# Substitutions in an antibody Fv against ExbD

The target is the biopolymer transporter ExbD from Candidatus Desantisbacteria: MITAPLMMQPIMEVKLPKAVTVEGEEKENITVTIAMNGKIAVNEKEVTWGNFPAELTERIKRSTDKFVIIRADENASHGEMLKVMRIARDAGAKKQTIATEQKTK

The starting Fv, numbered sequentially along each chain, is: VH: QITLKESGPTLVKPTQTLTLTCTFSGFSLSTPFMGVSWIRQPPGKALEWLASIVWNDKKDYNPSLKSRLTVTKDTSKNQVVLTMTNMDPVDTATYYCARDSVDGLDYWGQGTLVTVSS VL: DIQMTQSPSSLSTSVGDRVTITCRASQDIYKMLAWYQQKPGKAPKLLIYDASKLASGVASRFSGSGSGTDFTFTISSLQPEDVATYFCQQDDTSLLTFGQGTKLEIK

All structures and outcomes are computed rather than measured, with each effect drawn from a comparison of predicted interfaces.

## Heavy-chain V102→Y

Heavy-chain V102→Y leaves the binder about as sticky as the start in the prediction. In CDR-H3, valine rests against target L82 and M85. Tyrosine gives up L82, reaches R89 and hydrogen-bonds with M85, R86 and Q96, while heavy-chain K58 leaves target N75. Gains and losses may cancel, and valine stays.

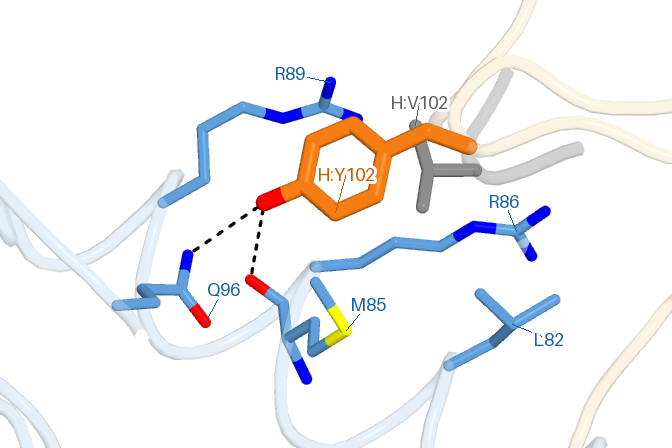
Heavy-chain V102→Y, old side chain gray and new orange, with target L82, M85, R86, R89 and Q96 in blue. Dashes in these pictures mark polar contacts in a single prediction; the text goes by what most predictions agree on, which may be fewer bonds.

## Light-chain K31→A

The light-chain K31→A mutant is predicted to bind far worse. This CDR-L1 lysine forms a salt bridge with target D90, and without it the Fv cannot be placed reliably. That suggests the charge pair is an anchor, and lysine is retained.

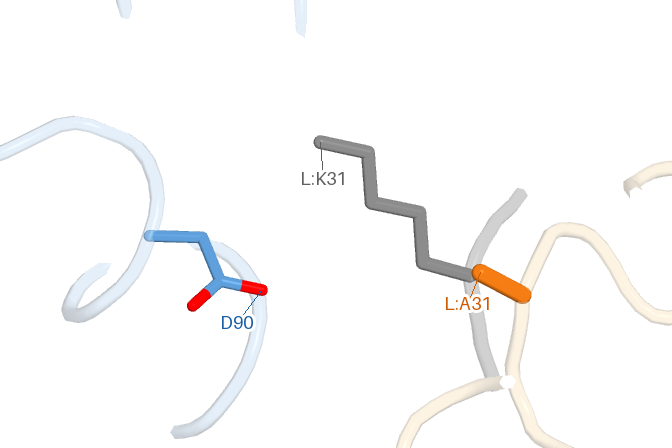
Light-chain K31→A beside target D90.

## Heavy-chain N56→V and D103→Q

Modelled binding is impaired under heavy-chain N56→V and D103→Q. Beforehand, the asparagine only grazes target M81, while the aspartate pairs with target R89. Losing that charge is a plausible cause, but the mutant has no trustworthy pose and the substitutions come together. Neither is kept.

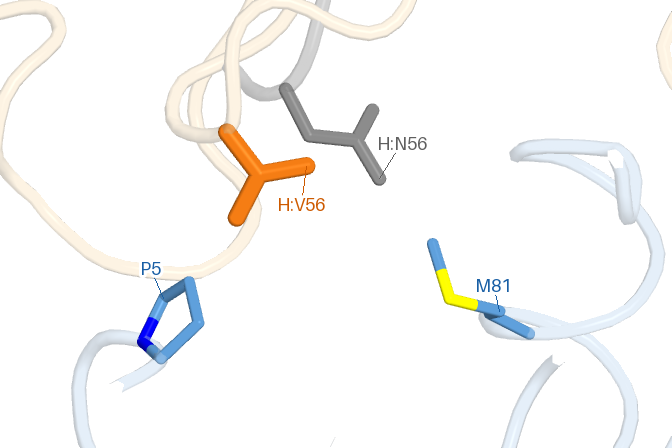
Heavy-chain N56→V with target P5 and M81.

## Heavy-chain D60→E

Taking on heavy-chain D60→E brings an improvement in predicted binding, making this the running best. The CDR-H2 aspartate lies against target S77 and hydrogen-bonds to the H78 backbone. Glutamate only brushes both here, and heavy-chain K58 loses target N75, so these contacts do not explain the gain.

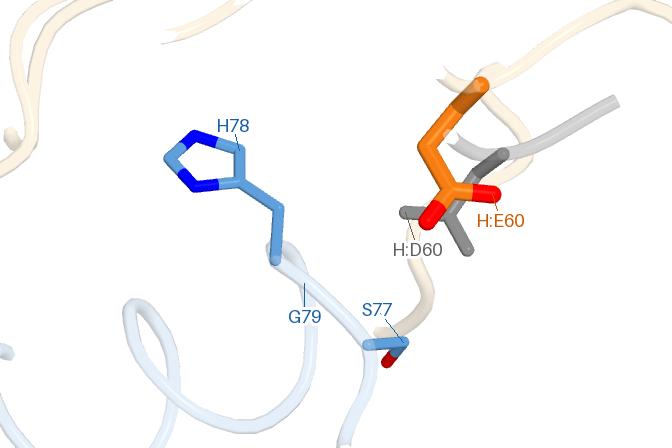
Heavy-chain D60→E with target S77, H78 and G79.

## Heavy-chain D103→N

With heavy-chain D103→N, the target is expected to be held about equally tightly. The salt bridge to target R89 becomes a hydrogen bond, so a neutral group of the same size apparently suffices. Charge loss alone therefore seems a poor account of the earlier glutamine mutant. Aspartate stays.

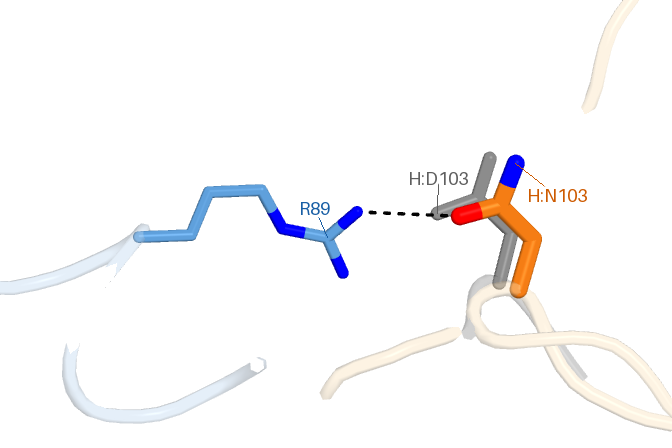
Heavy-chain D103→N beside target R89.

## Heavy-chain V102→I

Heavy-chain V102→I renders the modelled binder stickier and joins the running best. In this background valine touches target L82 and R86; isoleucine keeps both and adds M85. One extra carbon probably fits this helical surface in a way the much larger tyrosine does not.

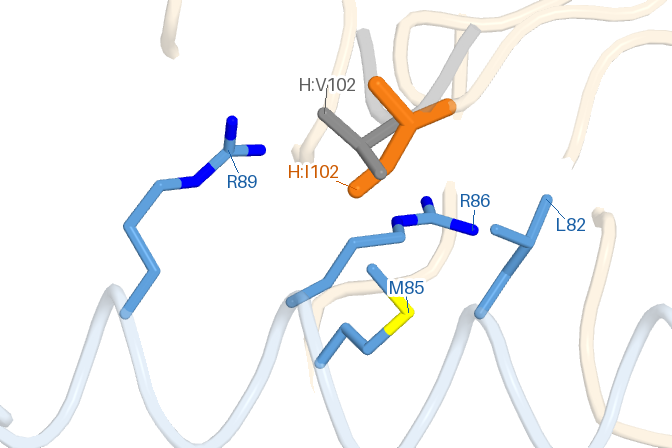
Heavy-chain V102→I with target L82, M85, R86 and R89.

## Light-chain D91→R

For the light-chain D91→R mutant, the computed interface binds worse. The CDR-L3 aspartate forms a salt bridge with target R86. Arginine still contacts R86, and both it and heavy-chain I102 gain backbone hydrogen bonds there, but two neighboring positive charges likely cost more. The substitution is dropped.

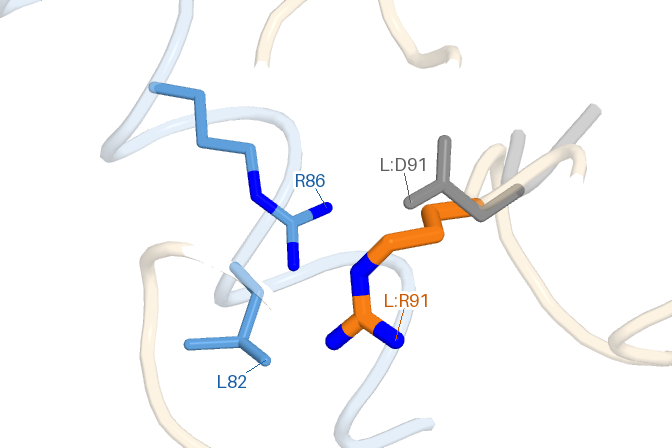
Light-chain D91→R with target L82 and R86.

## Heavy-chain F33→M with light-chain Y49→H and D91→N

Under heavy-chain F33→M with light-chain Y49→H and D91→N, predicted binding is improved, and all three carry forward. Methionine covers the same target patch as phenylalanine: H78, M81, L82, M85 and I98. The framework histidine, like tyrosine, hardly reaches target R89. Asparagine trades the salt bridge with target R86 for packing and a backbone hydrogen bond.

Nearby, heavy-chain S101 and I102 gain backbone hydrogen bonds to target R86, and the isoleucine adds one to target R89 while leaving L82. Better seating of the two arginines may be the benefit, though no single substitution can be credited.

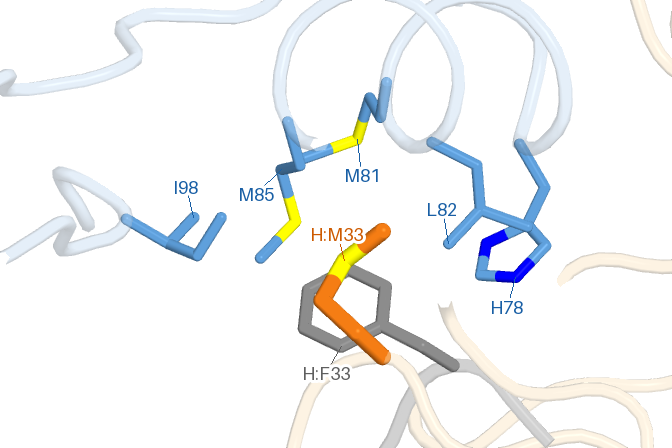
Heavy-chain F33→M with target H78, M81, L82, M85 and I98.

## Heavy-chain I102→V and light-chain N91→D

Were the binder to take on heavy-chain I102→V and light-chain N91→D, the predicted result would be a loss of binding. Valine keeps the backbone hydrogen bonds but sits against target L82 instead of M85 and R89. Aspartate restores the salt bridge to target R86, apparently without making up for the packing lost at the two positions. Neither reversion is kept.

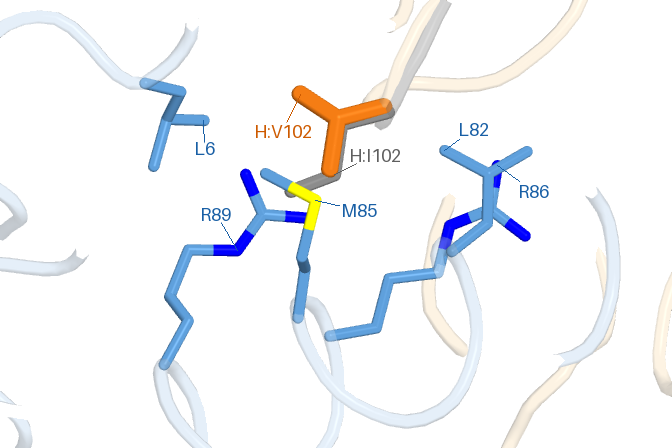
Heavy-chain I102→V, the old binder overlaid on the new pose, with target L6, L82, M85, R86 and R89.

## Light-chain S94→D

Should light-chain S94→D be adopted, the target is expected to be held about as tightly. Both side chains hydrogen-bond to target S77 and the G79 backbone, so the added charge seems to offer nothing further. Serine remains.

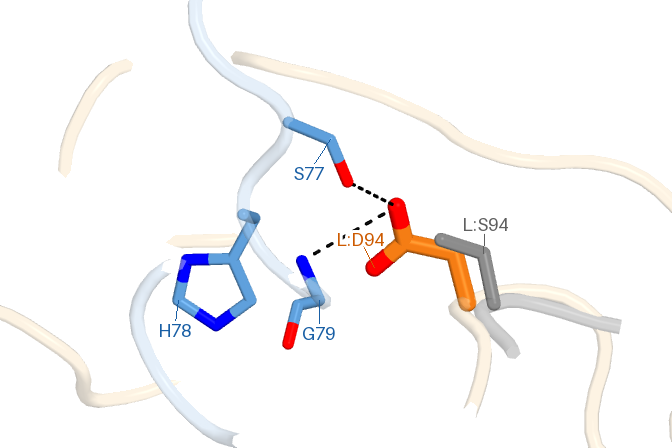
Light-chain S94→D, the old binder overlaid on the new pose, with target S77, H78 and G79.

## Heavy-chain D103→E and light-chain S94→K

Heavy-chain D103→E with light-chain S94→K makes the binder less sticky in the model, and both are set aside. Glutamate preserves the salt bridge to target R89, whereas lysine loses serine's hydrogen bonds to target S77 and G79. Those bonds are the visible loss, but the longer acid could also contribute.

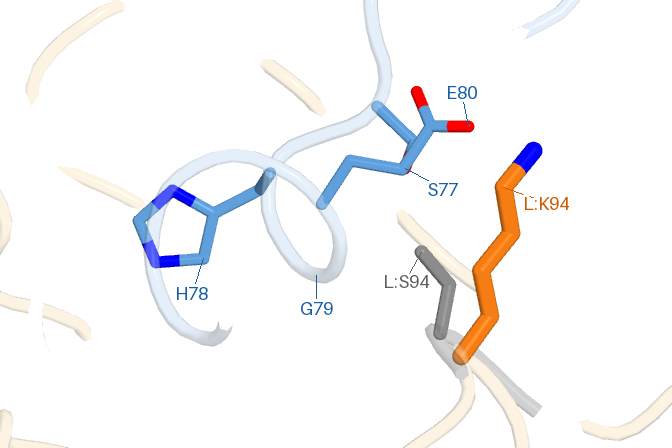
Light-chain S94→K with target S77, H78, G79 and E80.

## Heavy-chain V54→D

The heavy-chain V54→D mutant is predicted to bind much like the running best. Aspartate adds a hydrogen bond to target H78, which valine only leans on. Possibly offsetting this, heavy-chain M33 leaves that histidine, and light-chain N91 and S94 lose hydrogen bonds to target R86 and G79, respectively. Valine stays.

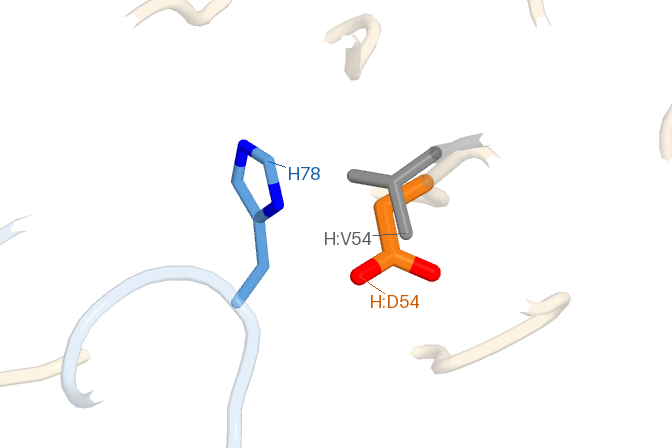
Heavy-chain V54→D beside target H78.

## Heavy-chain S101→D

Computed binding is essentially preserved under heavy-chain S101→D. Serine's backbone hydrogen bond to target R86 disappears, as does the one from heavy-chain I102 to target R89, and aspartate forms no salt bridge. These bonds appear dispensable, and the running best is unchanged.

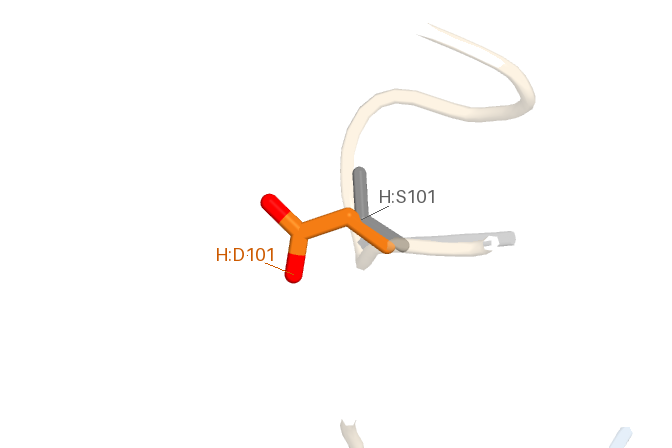
Heavy-chain S101→D, with no target residue close enough to draw.

## Heavy-chain V54→N and D100→L

Introducing heavy-chain V54→N and D100→L yields an improvement in predicted binding and a new running best. Asparagine adds a hydrogen bond to target H78 while staying packed against it. Leucine replaces an acid that scarcely reaches target L82 with a hydrocarbon touching both H78 and L82. Light-chain N91 gains a hydrogen bond to target R86, while heavy-chain S101 and I102 each lose a backbone bond.

Since aspartate at heavy-chain 54 makes a similar bond without benefit, leucine is an attractive explanation, but it is not tested alone.

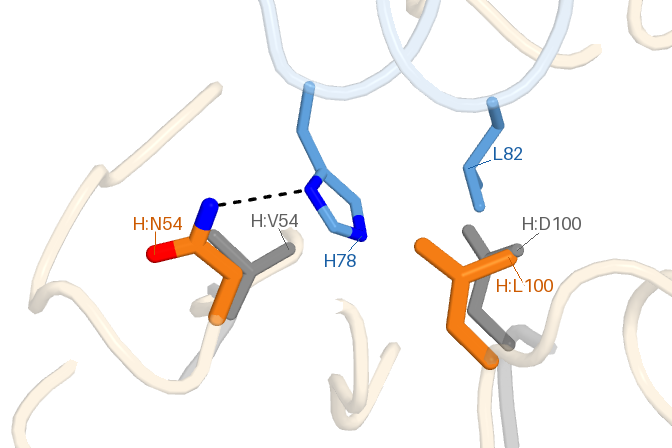
Heavy-chain V54→N and D100→L with target H78 and L82.

## Heavy-chain D103→F

With heavy-chain D103→F, the target is expected to be held more weakly. Phenylalanine lies against target R89 but supplies neither aspartate's salt bridge nor asparagine's hydrogen bond. The arginine seems to need a polar partner here, and aspartate is retained.

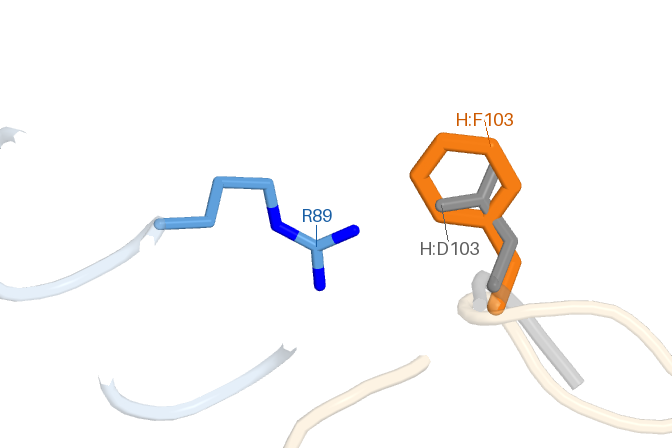
Heavy-chain D103→F beside target R89.

## Heavy-chain N56→E

Heavy-chain N56→E leaves the modelled binder roughly as sticky as before. Asparagine has no consistent contact here, while glutamate reaches target T100 with a hydrogen bond. Such a peripheral bond may gain little over bonding to water, and the substitution is not kept.

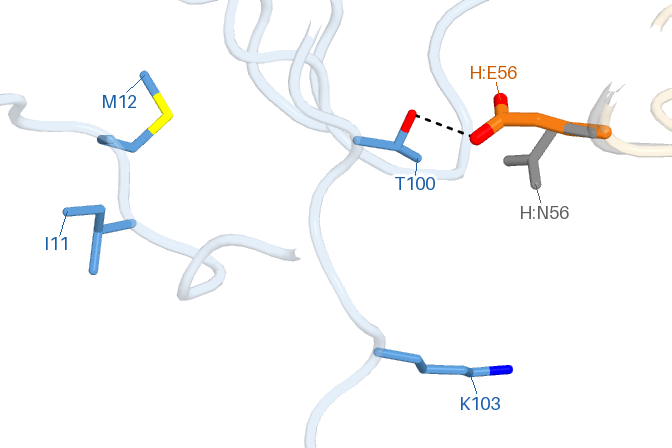
Heavy-chain N56→E with target I11, M12, T100 and K103.

## Heavy-chain M33→F and E60→D with light-chain H49→Y

The mutant combining heavy-chain M33→F and E60→D with light-chain H49→Y is predicted to bind far worse. Phenylalanine keeps target M85 and I98 and makes a backbone hydrogen bond to H78, but loses methionine's packing against H78, M81 and L82. Glutamate in this background contacts target S77 and bonds to the H78 backbone, which the shorter aspartate merely skims.

Tyrosine gains contact with target R89, and heavy-chain K58 bonds to the target N75 backbone. A looser fit around target H78 plausibly outweighs these gains, though the three effects cannot be separated. The running best stands.

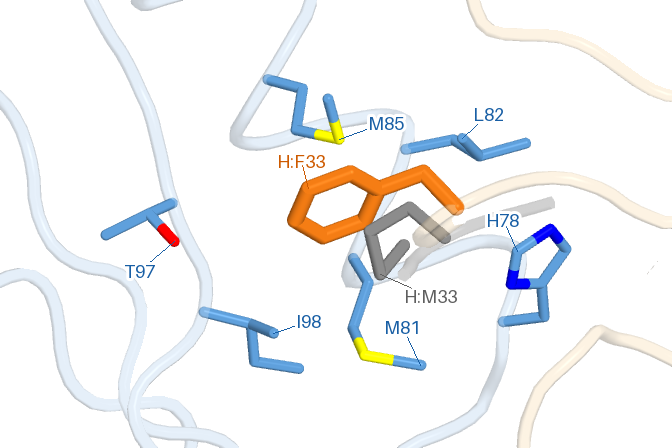
Heavy-chain M33→F with target H78, M81, L82, M85, T97 and I98.

## The resulting design

The overall best carries heavy-chain F33→M, V54→N, D60→E, D100→L and V102→I with light-chain Y49→H and D91→N. It has a confidently modelled interface and is predicted to bind far better than the start.

Its sequence is: VH: QITLKESGPTLVKPTQTLTLTCTFSGFSLSTPMMGVSWIRQPPGKALEWLASINWNDKKEYNPSLKSRLTVTKDTSKNQVVLTMTNMDPVDTATYYCARLSIDGLDYWGQGTLVTVSS VL: DIQMTQSPSSLSTSVGDRVTITCRASQDIYKMLAWYQQKPGKAPKLLIHDASKLASGVASRFSGSGSGTDFTFTISSLQPEDVATYFCQQNDTSLLTFGQGTKLEIK

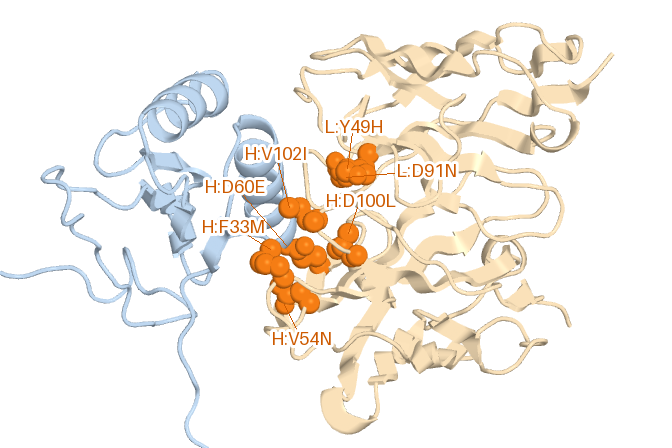
The final complex, target pale blue and binder pale orange, with side chains that differ from the start as orange spheres.

## What ExbD wants from a binder

The predictions favor nonaromatic, hydrophobic side chains at heavy-chain 33, 100 and 102, covering target H78, M81, L82, M85 and I98. Of these, only the isoleucine at 102 shows its benefit alone. Along target S77 to G79 they favor hydrogen-bonding partners: glutamate at heavy-chain 60, asparagine at heavy-chain 54, and serine or aspartate at light-chain 94.

On the charged face, the favored design pairs light-chain K31 with target D90, light-chain D92 with target K83, and light-chain D50 with target R89, though only the first pair is probed. Target R89 also suits a short polar residue, aspartate or asparagine, at heavy-chain 103, and target R86 accepts neutral asparagine at light-chain 91.

The predictions argue against removing light-chain K31, placing a positive charge beside target R86, or putting phenylalanine at heavy-chain 103, and less certainly against lysine at light-chain 94. An extra hydrogen bond alone, as at heavy-chain 54 or 56, brings no clear predicted gain.